Scientist: This site on a DUF2314 domain-containing protein from Pseudomonadota mixes exposed backbone and charges with hydrophobic side chains. How does a nanobody satisfy the polar groups while covering the greasy ones?

The target is: MSLAELKTDGWELEDGEARHAEAPTTFEIPPAVERNSLQPGQIVKLMFRIALSDANGEESEHTERMWVIVGGRVGTFYVGTLDNDAGCTNEFKAGLKVVFAPRHVIQIWRES

The starting nanobody is: QVQLVESGGGSVQAGGSLRLSCAASGKTFSIYAMGWFRQAPGKEREGVAALGKILGRTYYADSVKGRFTVSLDNAKNTVYLQMNSLKPEDTALYYCAALTVAGGLRSLDELADYWGQGTQVTVSA

Computed backbone of the complex, before any changes:
Amino acid sequence: MSLAELKTDGWELEDGEARHAEAPTTFEIPPAVERNSLQPGQIVKLMFRIALSDANGEESEHTERMWVIVGGRVGTFYVGTLDNDAGCTNEFKAGLKVVFAPRHVIQIWRES
Amino acid sequence: QVQLVESGGGSVQAGGSLRLSCAASGKTFSIYAMGWFRQAPGKEREGVAALGKILGRTYYADSVKGRFTVSLDNAKNTVYLQMNSLKPEDTALYYCAALTVAGGLRSLDELADYWGQGTQVTVSA
């Protein structure tokens, strides 16, 4: 199974583990054990890269940090439901089902 | 739920063209992507072409690039596969599939929620 890729699909999820490795003290992510043991109903933050074309055909990349409600698993991946709308486009709205890996999780929602 | 109905299959000589159609009905607003797969006798099913409804991106298998074109008529919820310069190796049962989960277009077969019954394409030498 392959995930969305920016060149092929026009969007992709940023690898949070890679971003953490590059800047461990300024880009913190949840421990791997927590990211690998998510349960349905938990809420996680993912980073979306989205490529959009303007009216002149010029392409721009946008990064959106969006909340996703964890649903279930497909193989080694999770399927979740987008819990907010993207700011850069009308195409990514709450209710969209998305596939993601533990490495994409940059935050786990915690109620206080 | 979504129903998918293929049409346009048939027999053609090598070098010919065919256009397949796949009409979607039901809760079509939930469809993220649609695509075409094929299965020849004795072979595994393979992805041919896919189109994402949200961002309009397309994907083609290397074996069909430049010969096949996938397109969408949003008003009719119908995806098309224009097949040009057909070869005997393109002979297969062609399936339409739909995906309601946003993943990679190349993973459509693993995530597809809905499948058509298939339409036969036969290309004679």

Colleague: Its CDR2 lies against target Gly10, Trp11 and Phe92, while CDR3 spans the target's N-terminus and the strand around Lys97. Numbering is sequential along each chain, not an antibody scheme. Every structure and outcome here is computed, and none is measured.

Scientist: Take Leu105 to Ile in CDR3. Is that a stronger or weaker predicted binder than the starting design?

Colleague: Neither; it's about equivalent, so Leu stays. Both isomers rest against target Asp9 and hydrogen-bond to it through their backbone, which moving a methyl group leaves intact.

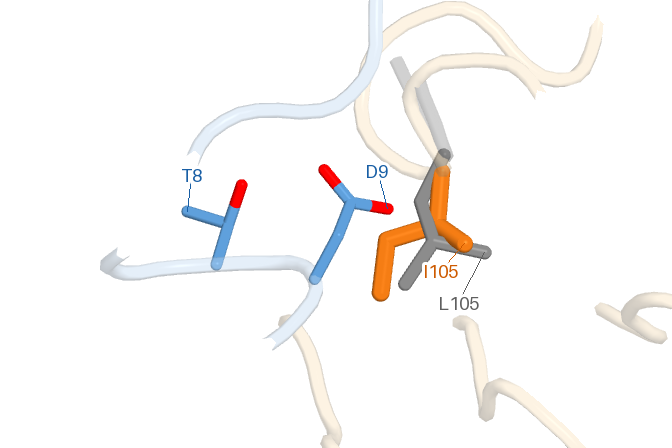
Leu105 to Ile beside target Thr8 and Asp9, with the old side chain gray, the new one orange and target residues blue. These views use one predicted model apiece and draw its polar contacts as dashes; the description keeps to bonds found in a majority of the models.

Scientist: What happens with Gly103 to Ile plus Ser107 to Ala, both in CDR3?

Colleague: Predicted binding improves, making this the running best. Gly103 only grazes the target, whereas Ile reaches target Val99. Ala107 gives up serine's hydrogen bonds to target Ser2 but still touches it. Added hydrophobic contact may help, though neither mutation is isolated.

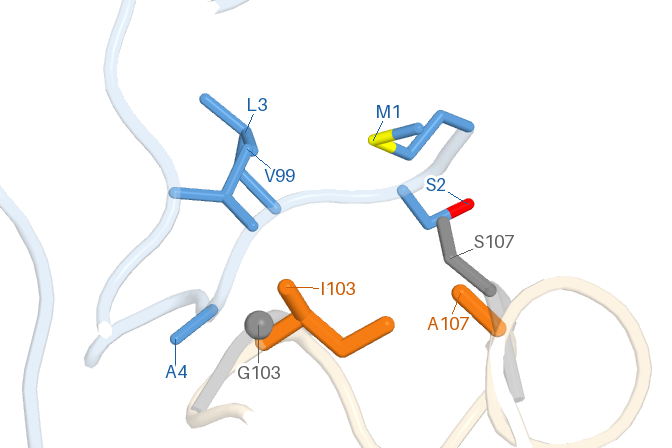
Gly103 to Ile and Ser107 to Ala, with target Met1, Ser2 and Val99.

Scientist: Does Arg57 to Lys in CDR2, with Gly104 to Glu in CDR3, retain less affinity?

Colleague: Yes, far less is predicted, and no reliable pose emerges. In the running best, Arg57 forms a salt bridge with target Glu59, and Gly104 bonds backbone to backbone with target Ser2. Lys keeps the charge but changes the geometry, and Glu adds bulk and charge, so either could be responsible.

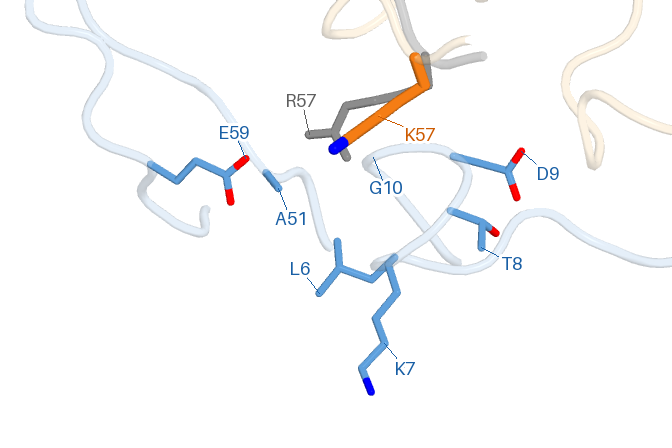
Arg57 to Lys, with target Asp9, Gly10, Ala51 and Glu59.

Scientist: Is Ile103 to Asn with Gly104 to Tyr stronger or weaker?

Colleague: Much weaker in the prediction, again without a trustworthy pose. Polar Asn replaces the hydrophobic partner of target Val99, and Tyr puts a ring where the backbone approaches target Ser2. Crowding is plausible but unproven.

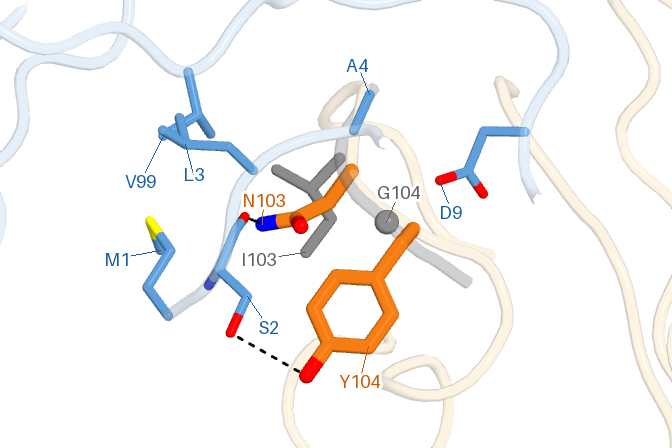
Ile103 to Asn and Gly104 to Tyr, with target Ser2, Asp9 and Val99.

Scientist: What does Ala107 to Gly do?

Colleague: It improves predicted binding and is carried forward. Position 107 now hardly touches target Ser2, but binder Glu110 gains hydrogen bonds to that serine, including its backbone. Removing the methyl may give Glu110 room or let the loop relax.

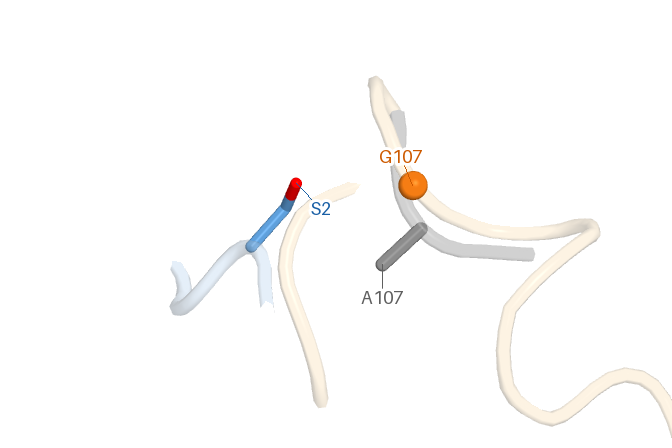
Ala107 to Gly beside target Ser2.

Scientist: Does Leu55 to Met in CDR2 cost affinity?

Colleague: No, it's predicted to retain about the same, and Leu stays. Leu contacts target Gly10, Trp11, Ile50, Glu91 and Phe92. Met keeps only Gly10 and Phe92, and binder Arg57 loses its hydrogen bond to target Ala51's backbone. The contacts don't explain why those losses are tolerated.

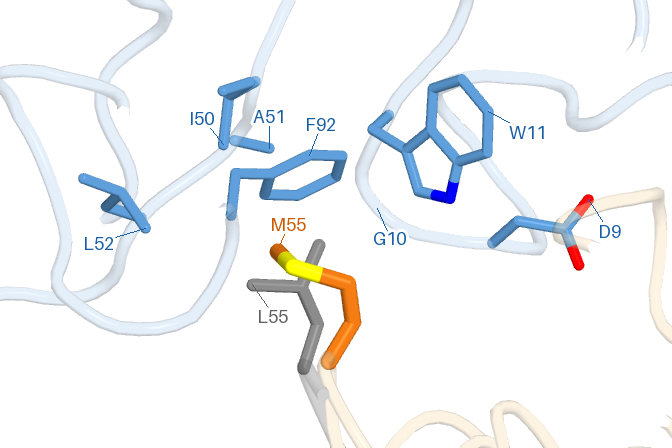
Leu55 to Met, with target Gly10, Trp11, Ile50 and Phe92.

Scientist: Which describes Leu55 to Ser with Thr100 to Ile in CDR3, stronger or weaker?

Colleague: Far weaker, as modelled. Ser trades leucine's packing for a hydrogen bond to target Asp9's backbone. Ile100 leans on target Lys97, which Thr scarcely reaches, and binder Arg57 shifts toward target Lys7. I suspect the uncovered hydrophobic patch, but both mutations could contribute.

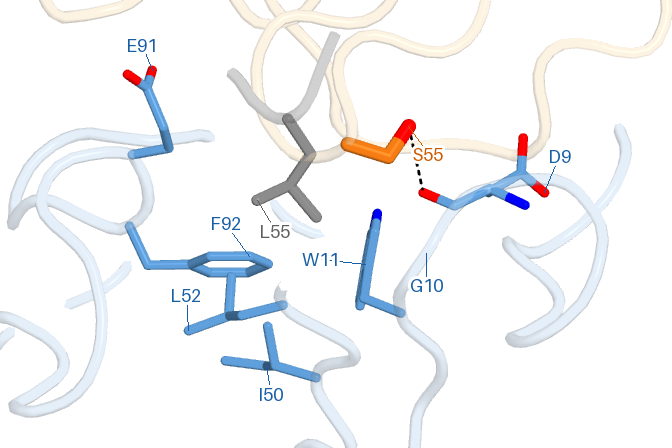
Leu55 to Ser, with target Asp9, Trp11, Ile50 and Phe92.

Scientist: What happens if we combine Ile54 to Leu and Leu55 to Phe in CDR2?

Colleague: Predicted binding gets weaker. Leu54 keeps target Glu91 and Phe92 but loses Leu96. Phe55 gains target Leu52 and loses Gly10, while binder Arg57 swaps its backbone partner from target Ala51 to Lys7. Both replacements are hydrophobic, so shape may be the problem.

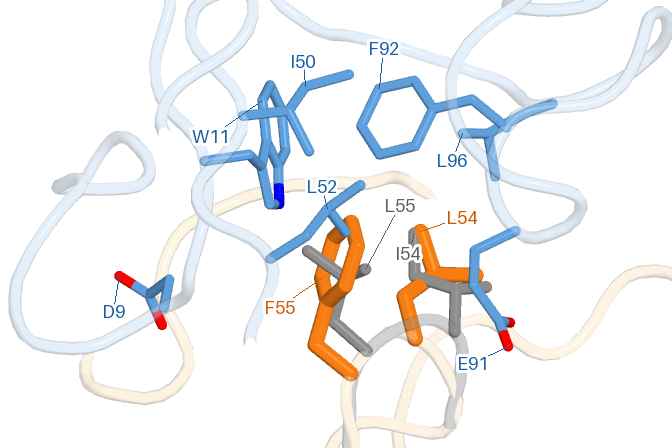
Ile54 to Leu and Leu55 to Phe, with target Trp11, Leu52, Phe92 and Leu96.

Scientist: Does Tyr32 to Phe in CDR1 retain less affinity?

Colleague: Yes, much less by prediction. Tyr hydrogen-bonds to target Trp11. Phe, lacking the hydroxyl, just sits against target Trp11 and Leu96, and binder Arg57 and Glu110 each lose a hydrogen bond too. That hydroxyl seems to help position the whole interface.

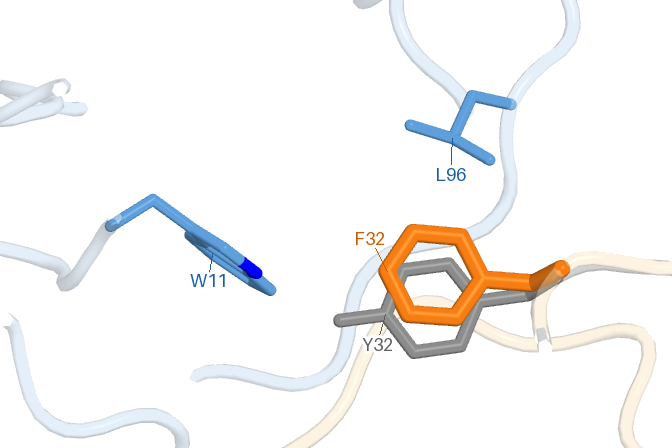
Tyr32 to Phe beside target Trp11 and Leu96.

Scientist: Is Leu55 to Phe with Gly107 to Asn a stronger binder or a weaker one?

Colleague: A far weaker one, computationally. Phe55 again reaches target Leu52, now losing Glu91. Unlike Gly, Asn107 hydrogen-bonds to target Ser2's backbone, but binder Glu110 loses its bonds to that serine. The two may compete, although Phe55 could share the blame.

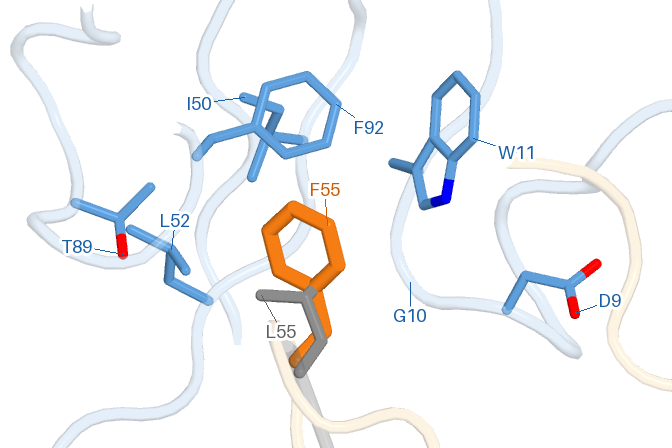
Leu55 to Phe, with target Trp11, Ile50, Leu52 and Phe92.

Scientist: What happens with Leu99 to Ser and Thr100 to Glu in CDR3?

Colleague: Binding is expected to improve, and both join the running best. Glu100 turns a glancing contact with target Lys97 into a salt bridge, and binder Ile103 moves from target Val99 to Met1. Neither Leu nor Ser at binder position 99 makes a lasting contact. Charge pairing is the natural explanation, but Ser99 could act indirectly.

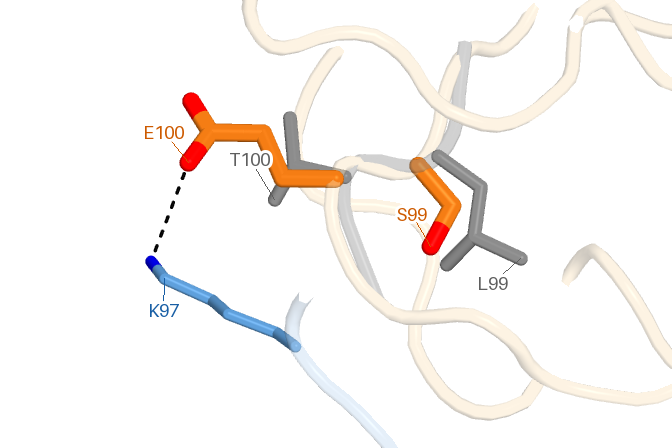
Leu99 to Ser and Thr100 to Glu, with target Lys97.

Scientist: Do we lose affinity by returning Ile103 to Gly and Gly107 to Ser?

Colleague: Yes, the predicted loss is large. Gly103 gives up target Met1 and merely brushes Asp9, while Ser107 finds no stable partner. Binder Glu110 also stops packing against target Met1 and Ser2, and binder Leu111 leaves target Val74. Together the reversions appear to loosen the hold on the N-terminus.

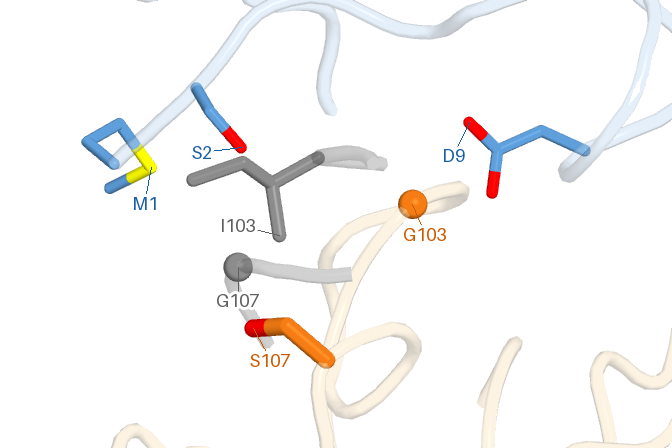
Ile103 to Gly and Gly107 to Ser, with target Met1, Ser2 and Asp9.

Scientist: Is Glu100 to Trp stronger or weaker?

Colleague: It's predicted to be far weaker, with no dependable pose. A neutral indole cannot keep the salt bridge to target Lys97, and its bulk may be hard to fit.

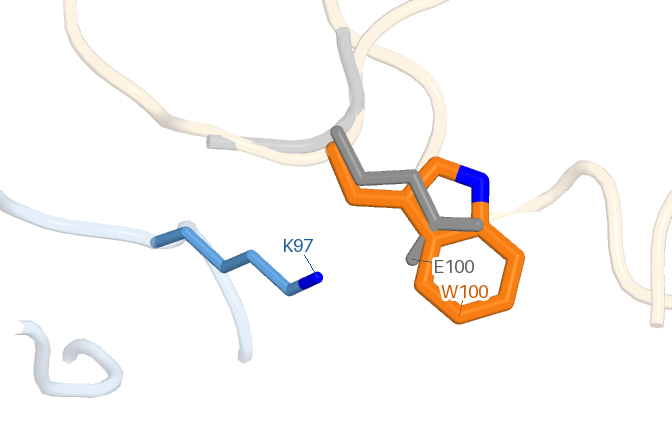
Glu100 to Trp beside target Lys97.

Scientist: What happens with Glu100 to Tyr?

Colleague: Predicted binding falls sharply, and the pose is again uncertain. A hydroxyl doesn't replace the charge facing target Lys97. Since earlier designs have a pose with neutral Thr here, ring size probably matters too.

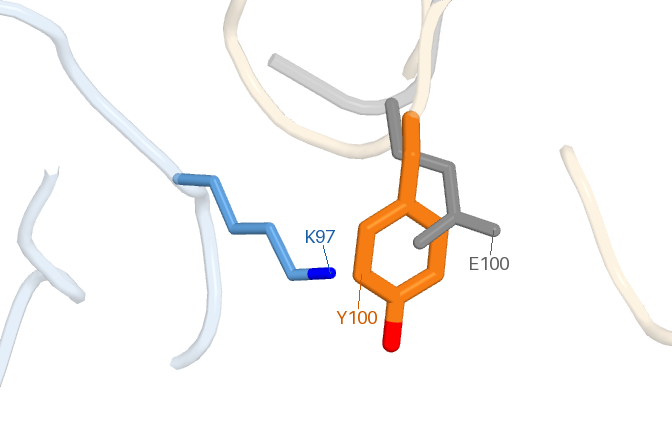
Glu100 to Tyr, laid onto the earlier design's pose beside target Lys97.

Scientist: Does Ile54 to Val with Leu105 to Val retain less affinity?

Colleague: Yes, far less in the model. Val54 keeps target Phe92 and trades Glu91 for Leu96. Val105 keeps its backbone bond to target Asp9 but loses the packing. Binder Tyr32 also loses its hydrogen bond to target Trp11, so the shorter side chains may jointly let the interface slip.

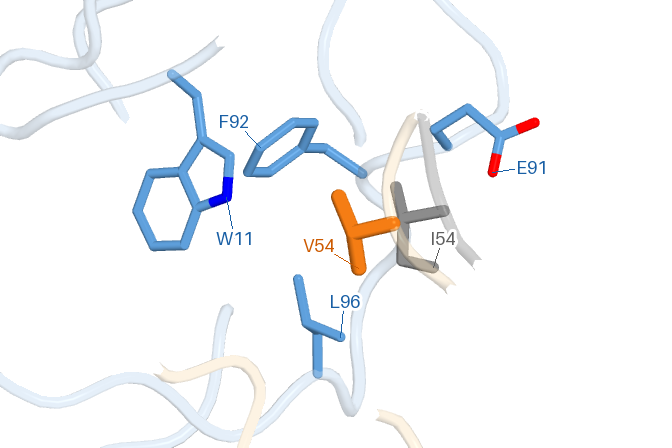
Ile54 to Val, with target Trp11, Glu91, Phe92 and Leu96.

Scientist: Is Gly104 to Glu on its own stronger or weaker?

Colleague: Much weaker by prediction, with no convincing pose, so this mutation is damaging even without Lys57. Glycine's backbone bond to target Ser2 may need a close approach or a conformation that side chains hinder. Nearby target Glu5 and Asp9 could also repel a carboxylate.

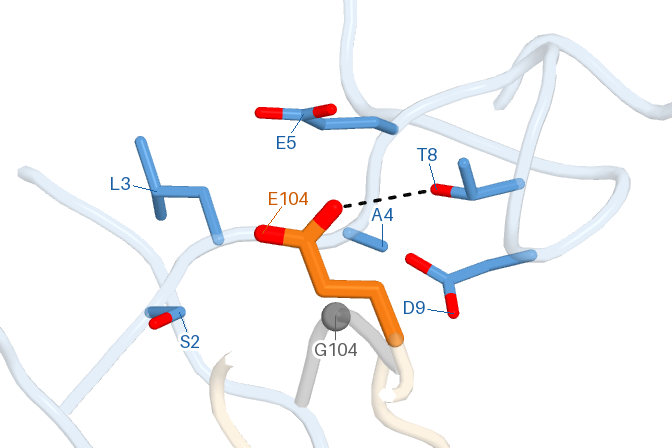
Gly104 to Glu, with target Ser2, Glu5 and Asp9.

Scientist: Which design comes out best overall?

Colleague: The one carrying Leu99 to Ser, Thr100 to Glu, Gly103 to Ile and Ser107 to Gly. It's predicted to bind far better than the start, with a confidently modelled interface.

Its sequence is: QVQLVESGGGSVQAGGSLRLSCAASGKTFSIYAMGWFRQAPGKEREGVAALGKILGRTYYADSVKGRFTVSLDNAKNTVYLQMNSLKPEDTALYYCAASEVAIGLRGLDELADYWGQGTQVTVSA

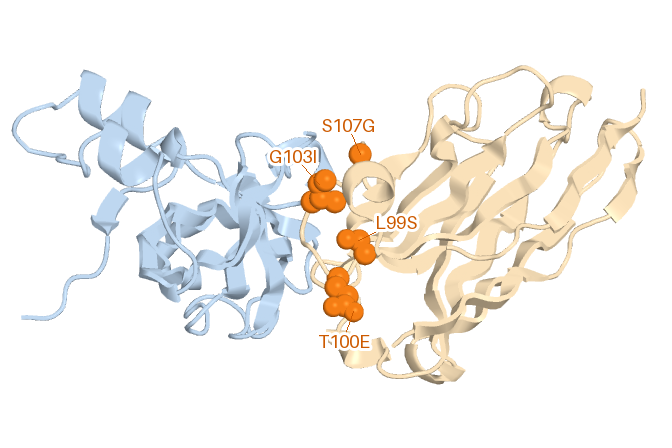
The final complex, with the target pale blue, the binder pale orange and side chains that differ from the start as orange spheres.

Scientist: So what does this target want from a binder?

Colleague: The predictions favor Tyr32 bonding to target Trp11, and medium-sized hydrophobic side chains near target Phe92: Ile at 54, Leu or Met at 55. In CDR3 they favor Glu100 facing target Lys97, Ile103 against target Met1, and Leu or Ile at 105, although Glu100 and Ile103 each arrive with a second mutation. Glycine suits 104 and 107, apparently leaving room around target Ser2.

The best model also keeps binder Val101 and Ala102 along the target's Lys97 strand, and pairs binder Arg57 and Arg106 with target Glu59 and Glu5 respectively, though none of those is tested alone.

The predictions argue against removing the Tyr32 hydroxyl, aromatic rings at 100, and Glu at 104. Evidence from paired mutations also cautions against Ser or Phe at 55, Tyr at 104, polar side chains at 107, and shortening both 54 and 105.